# Minibinder variants against UbiK

The target is ubiquinone biosynthesis accessory factor UbiK from Gammaproteobacteria.

Target sequence: MQSSDRLIELVEKLSSLIPEGSQEFKDDVKNNIKVLLEDYLRKLKLVSREEFDIQKEVLLKTRLKIEELEKKLNN

Starting binder sequence: SLKAKTKYYREKNEAASKSLNIVTGDELKDELDKIVDEGGEDAFDKIVKLLEKVEEKFIPEFKALVKLYKKTEKFLDENQ

All structures are predictions, and each effect on binding is estimated by scoring the modelled interface rather than measured.

## Trial 1: K3H, L51R, L76G

With K3H, L51R and L76G, the modelled interface deteriorates sharply, so the starting sequence remains the working design. Beforehand, binder Leu51 rests against target Leu7 and Tyr40, binder Leu76 covers target Lys65 and Ile66, and binder Lys3 is peripheral. The variant cannot be placed reliably. Losing the hydrophobic leucines is a plausible cause, but no change is tested alone.

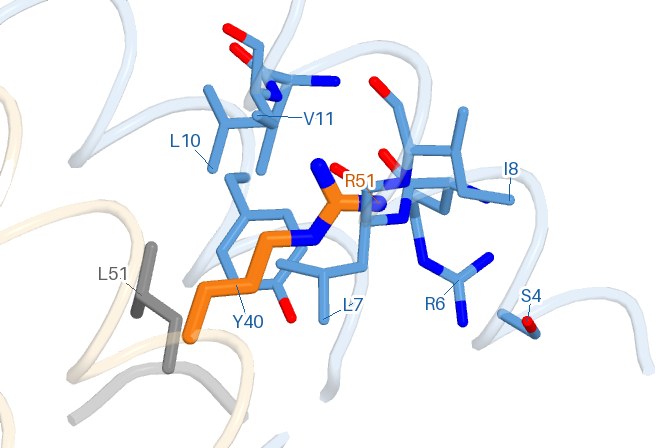
L51R laid onto the earlier pose near target Leu7 and Tyr40, with the old side chain gray, the new one orange and target residues blue. Here and below, any dashes link polar atoms that lie close in one sampled model; the text counts only contacts that most of the models share.

## Trial 2: T6R, F62L, E73D

The combination T6R, F62L and E73D is far inferior by the score and is dropped. In the working design, Thr6 fits against target Leu69, Glu70 and Leu73, and Phe62 against target Val47 and Gln55. Binder Glu73 makes a hydrogen bond to target Thr62 and a salt bridge to target Lys65. No dependable complex emerges for the variant. Arginine may crowd the threonine's site, or the smaller replacements may fall short of their partners.

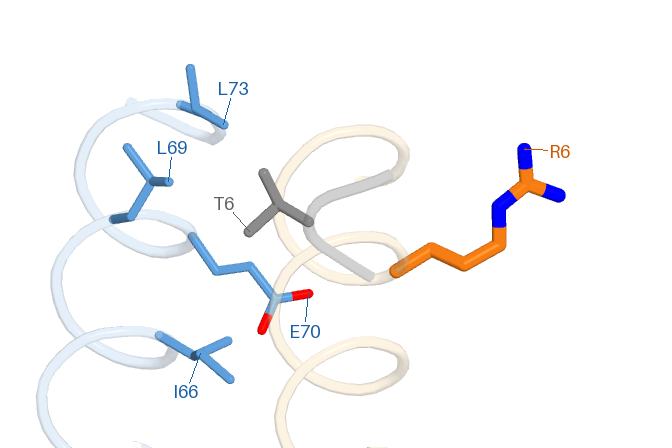
T6R laid onto the earlier pose, beside target Ile66, Leu69, Glu70 and Leu73.

## Trial 3: G25H

G25H raises predicted affinity and enters the working design. Gly25, in the binder's second helix, forms a backbone hydrogen bond with target Val47. Histidine keeps that bond and adds packing against target Leu41 and Arg42, which probably explains the gain. Binder Leu28 also reaches target Leu46, and binder Ile47 reaches target Leu37.

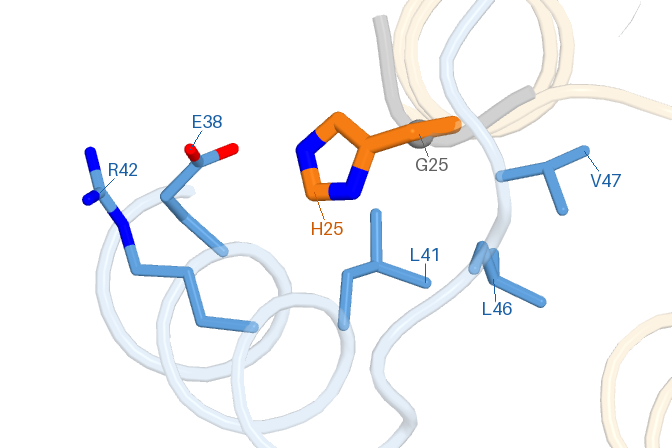
G25H with target Leu41, Arg42, Leu46 and Val47.

## Trial 4: L76N

L76N is predicted to be very harmful and is rejected. Leu76, late in the binder's third helix, lies against target Lys65, Ile66 and Leu69; with asparagine, the binder's placement becomes uncertain. A polar amide likely suits this largely hydrophobic patch poorly. The same need for a nonpolar side chain could account for trial 1, which includes glycine here.

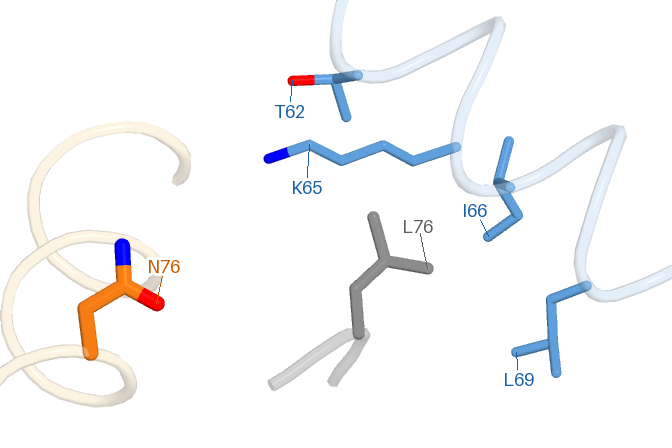
L76N laid onto the earlier pose, near target Thr62, Lys65, Ile66 and Leu69.

## Trial 5: L28V, F44L, E73Q

With L28V, F44L and E73Q, the modelled interface improves, and all three are carried forward. Binder Val28 retains the contacts with target Leu41 and Leu46. Binder Leu44 meets only target Leu14, where phenylalanine also reaches Val11 and Ile18. Binder Gln73 gives up the hydrogen bond to target Thr62 and the salt bridge to target Lys65.

Elsewhere, binder Leu20 gains target Lys56 and binder Val54 gains target Leu46, while binder Val48 loses target Val11. The helices may settle differently, but the contacts do not clearly explain the improvement or single out one change.

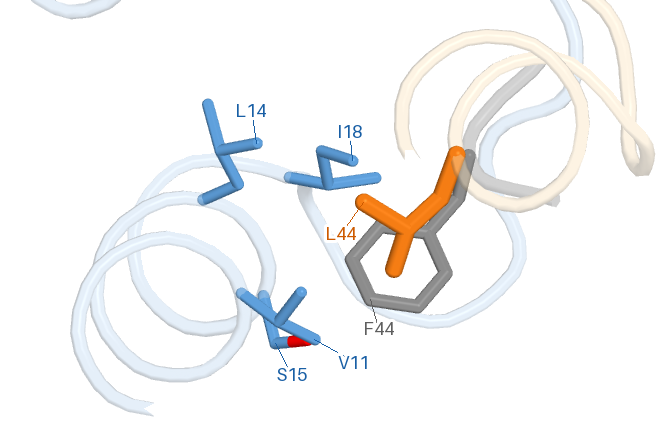
F44L with target Val11, Leu14, Ser15 and Ile18.

## Trial 6: R10H, T24V, G40L

R10H, T24V and G40L together make predicted affinity fall steeply, and none is kept. Before the changes, binder Arg10 forms a salt bridge with target Glu70, binder Thr24 nestles among target Val47, Ser48, Arg49 and Phe52, and binder Gly40 makes a backbone hydrogen bond with target Gln23. The variant has no trustworthy pose. A lost charge pair or strain in either binder loop could be responsible.

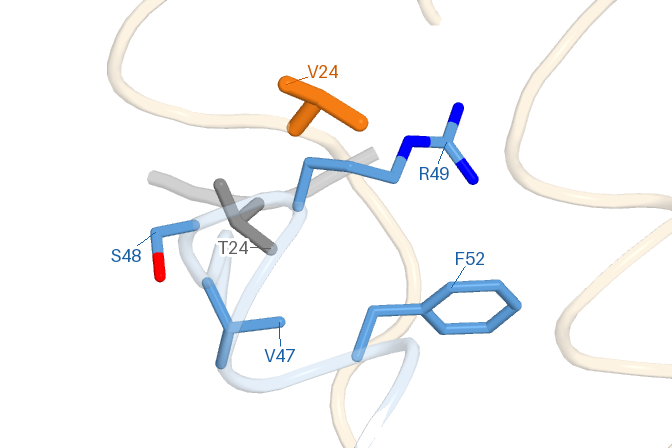
T24V with target Val47, Ser48, Arg49 and Phe52.

## Trial 7: A43I

A43I is predicted to be harmless but no help, so the working design stands. Either residue at this third-helix position touches target Phe25. Despite small contact shifts elsewhere, the extra bulk finds no new partner, suggesting that alanine is enough.

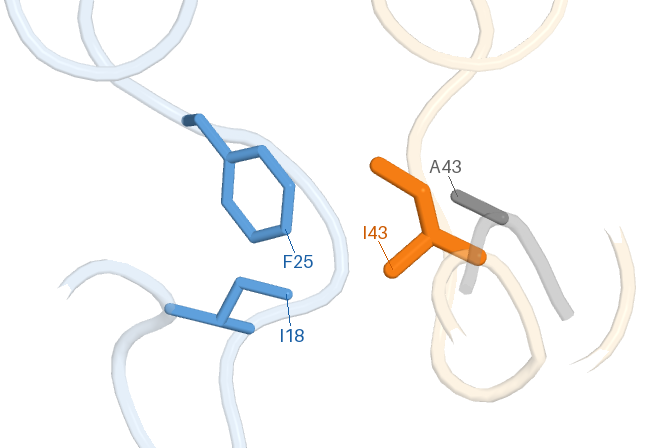
A43I beside target Ile18 and Phe25.

## Trial 8: D37S

D37S leaves predicted affinity about level and is not adopted. Asp37, in the binder's second helix, has a salt bridge with target Lys34 and a backbone hydrogen bond to target Lys30. Serine only grazes these lysines. The interactions may be worth little because water competes for such polar groups.

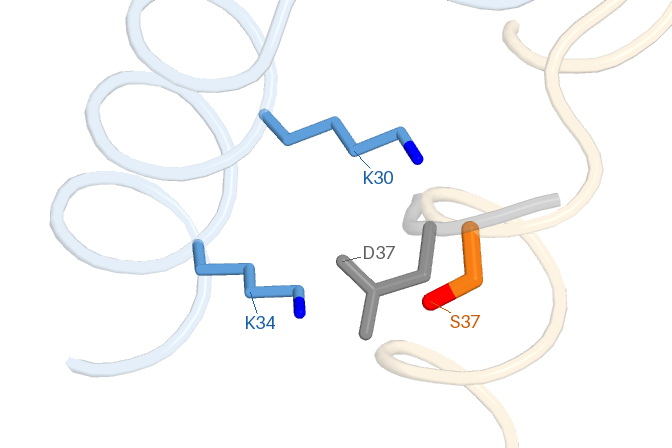
D37S beside target Lys30 and Lys34.

## Trial 9: V36Y

V36Y is inferior by the score, and valine stays. Val36, in the binder's second helix, sits against target Lys30, Ile33 and Lys34. Tyrosine adds a hydrogen bond to the backbone of target Lys30 but loses Lys34. Nearby binder residues Lys29, Asp33 and Asp37 also lose contacts, so the large ring may displace this helix, outweighing gains along the third.

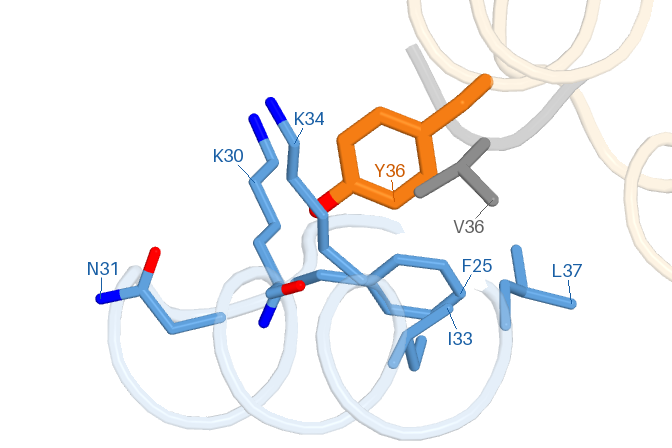
V36Y among target Phe25, Lys30, Ile33 and Lys34.

## Trial 10: L65H

L65H makes no real difference to the score and is set aside. Leu65, in the binder's third helix, leans on target Leu59, whereas histidine hardly reaches it or target Gln55. This hydrophobic contact appears to contribute little.

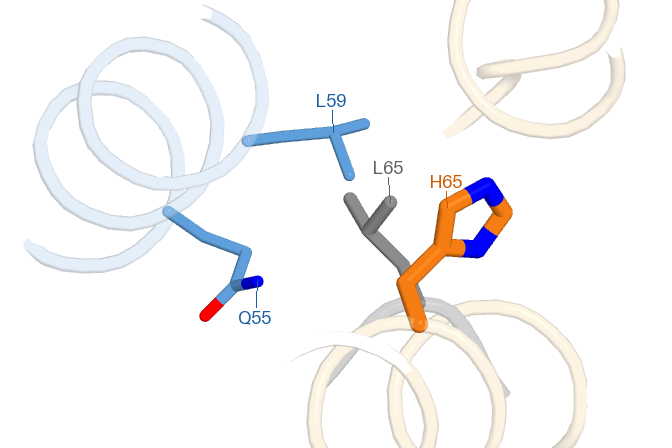
L65H near target Gln55 and Leu59.

## Trial 11: I22F, T24Y, V36L

Under I22F, T24Y and V36L, the modelled interface deteriorates greatly, and the working design is retained. Binder Phe22 touches target Phe52 as isoleucine does. Binder Tyr24 gains a hydrogen bond to target Arg49 but loses target Val47 and Phe52. Binder Leu36 trades target Lys30 for Phe25, and neighboring polar contacts rearrange. Tyrosine may be too large for the threonine's niche, though the effects cannot be separated.

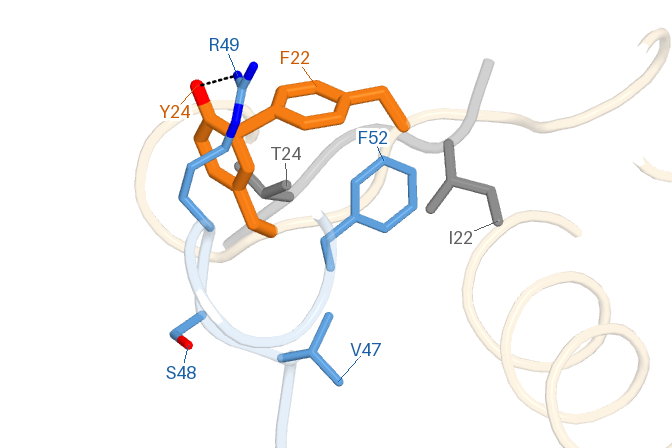
T24Y and I22F with target Val47, Ser48, Arg49 and Phe52.

## Trial 12: L2Y

L2Y is predicted to be neutral and is not kept. Leu2, at the start of the binder's first helix, contacts target Leu73, and tyrosine extends to target Leu69 as well. Binder Phe75 loses that same Leu69, while binder Asn13 gains target Arg63, so the shifts may roughly cancel.

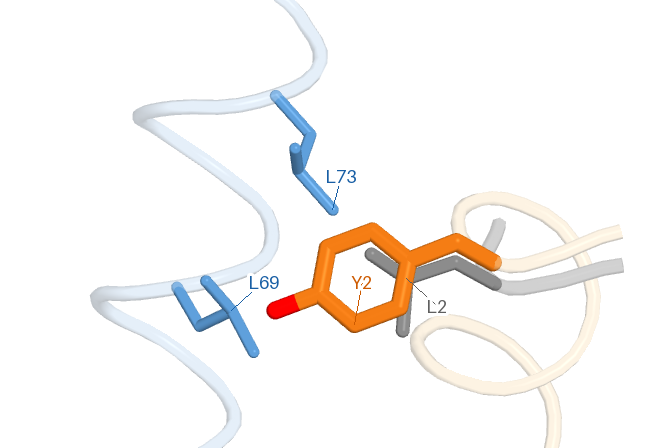
L2Y beside target Leu69 and Leu73.

## Trial 13: D37K

With D37K, predicted affinity holds steady, and aspartate remains. The new lysine loses the salt bridge to target Lys34 and only brushes target Lys30. Since serine and a reversed charge are both tolerated, that bridge seems dispensable.

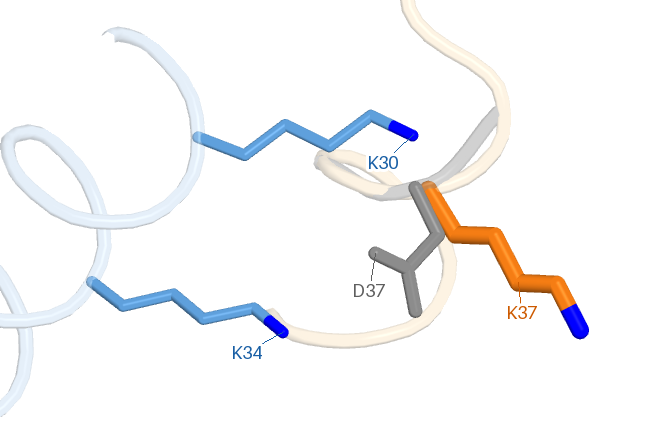
D37K beside target Lys30 and Lys34.

## Trial 14: V23L

V23L is superior by the score and joins the working design. This binder loop residue makes only marginal contact with target Leu46, before and after. Binder Glu41 gains packing against target Ser22, but binder Gly40 loses its backbone bond to target Gln23, and binder Phe75 loses target Leu69. These contacts do not explain the gain.

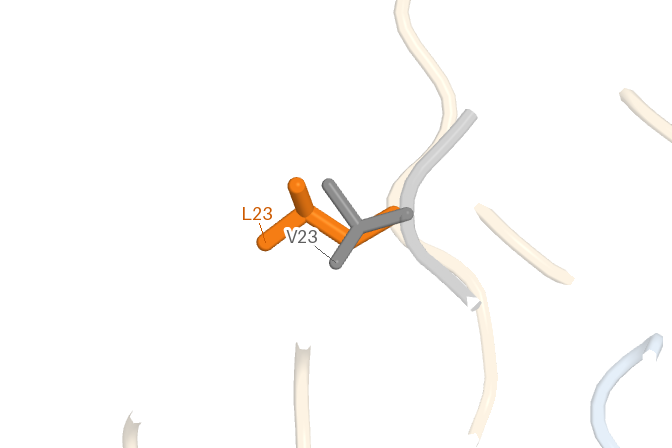
V23L, with no target residue close enough to be drawn.

## Trial 15: L65F

L65F leaves the modelled interface about as good as before, so leucine stays. Phenylalanine keeps target Leu59 and adds Gln55 and Lys56. However, binder Leu20 loses target Lys56, and binder His25 loses target Arg42. Taken with the histidine variant, this suggests a tolerant position where more contact brings no net benefit.

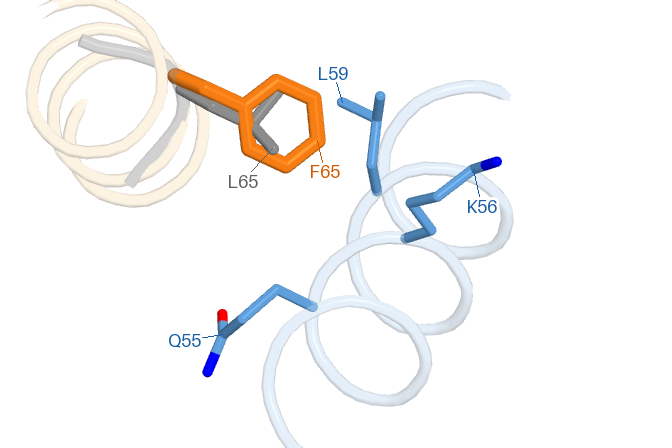
L65F with target Gln55, Lys56 and Leu59.

## Trial 16: L2Y

L2Y, now in a working design containing Leu23, is again level by the score and is left out. Tyrosine once more spans target Leu69 and Leu73, where leucine meets only the latter. A wider footprint at this helix end seems to add little.

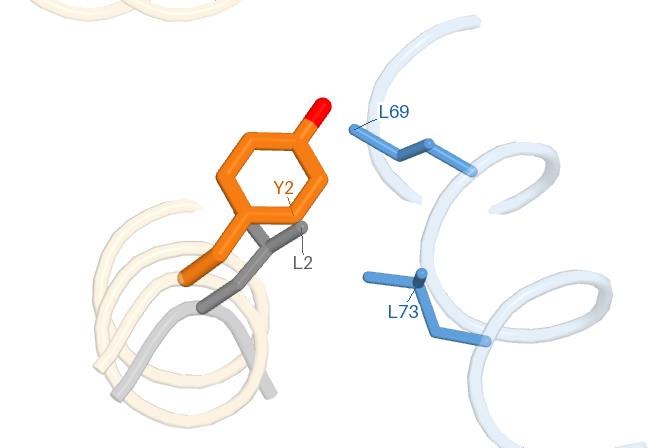
L2Y with target Leu69 and Leu73.

## Final design

The best design carries G25H, L28V, F44L, E73Q and V23L, and is far superior to the start by the score, with a confidently predicted interface.

Final sequence: SLKAKTKYYREKNEAASKSLNILTHDEVKDELDKIVDEGGEDALDKIVKLLEKVEEKFIPEFKALVKLYKKTQKFLDENQ

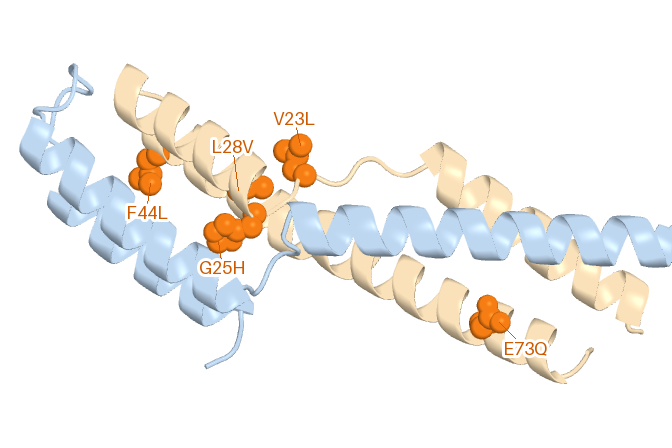
The whole final complex, with the target pale blue, the binder pale orange and side chains that differ from the start as orange spheres.

## What the predictions favor

The predictions favor an extended, mostly hydrophobic binder surface against UbiK's helices. Single changes support nonpolar Leu76 against target Lys65 and Ile66, compact Val36 against target Lys30, Ile33 and Lys34, and His25 covering target Leu41 and Arg42 while keeping the backbone bond to Val47. Leucine is also preferred to valine at binder position 23, for unclear reasons.

Binder Thr6, Arg10, Thr24, Leu51 and Phe62 look worth preserving: small side chains in close quarters, a positive charge facing target Glu70, and hydrophobic packing. That evidence comes only from combined changes, as does the support for binder Val28, Leu44 and Gln73.

Binder positions 2, 37, 43 and 65 tolerate the replacements tried without benefiting. The predictions argue against a small polar residue at binder position 76 and a bulky ring at 36, and possibly at 24, even when the ring supplies a new hydrogen bond.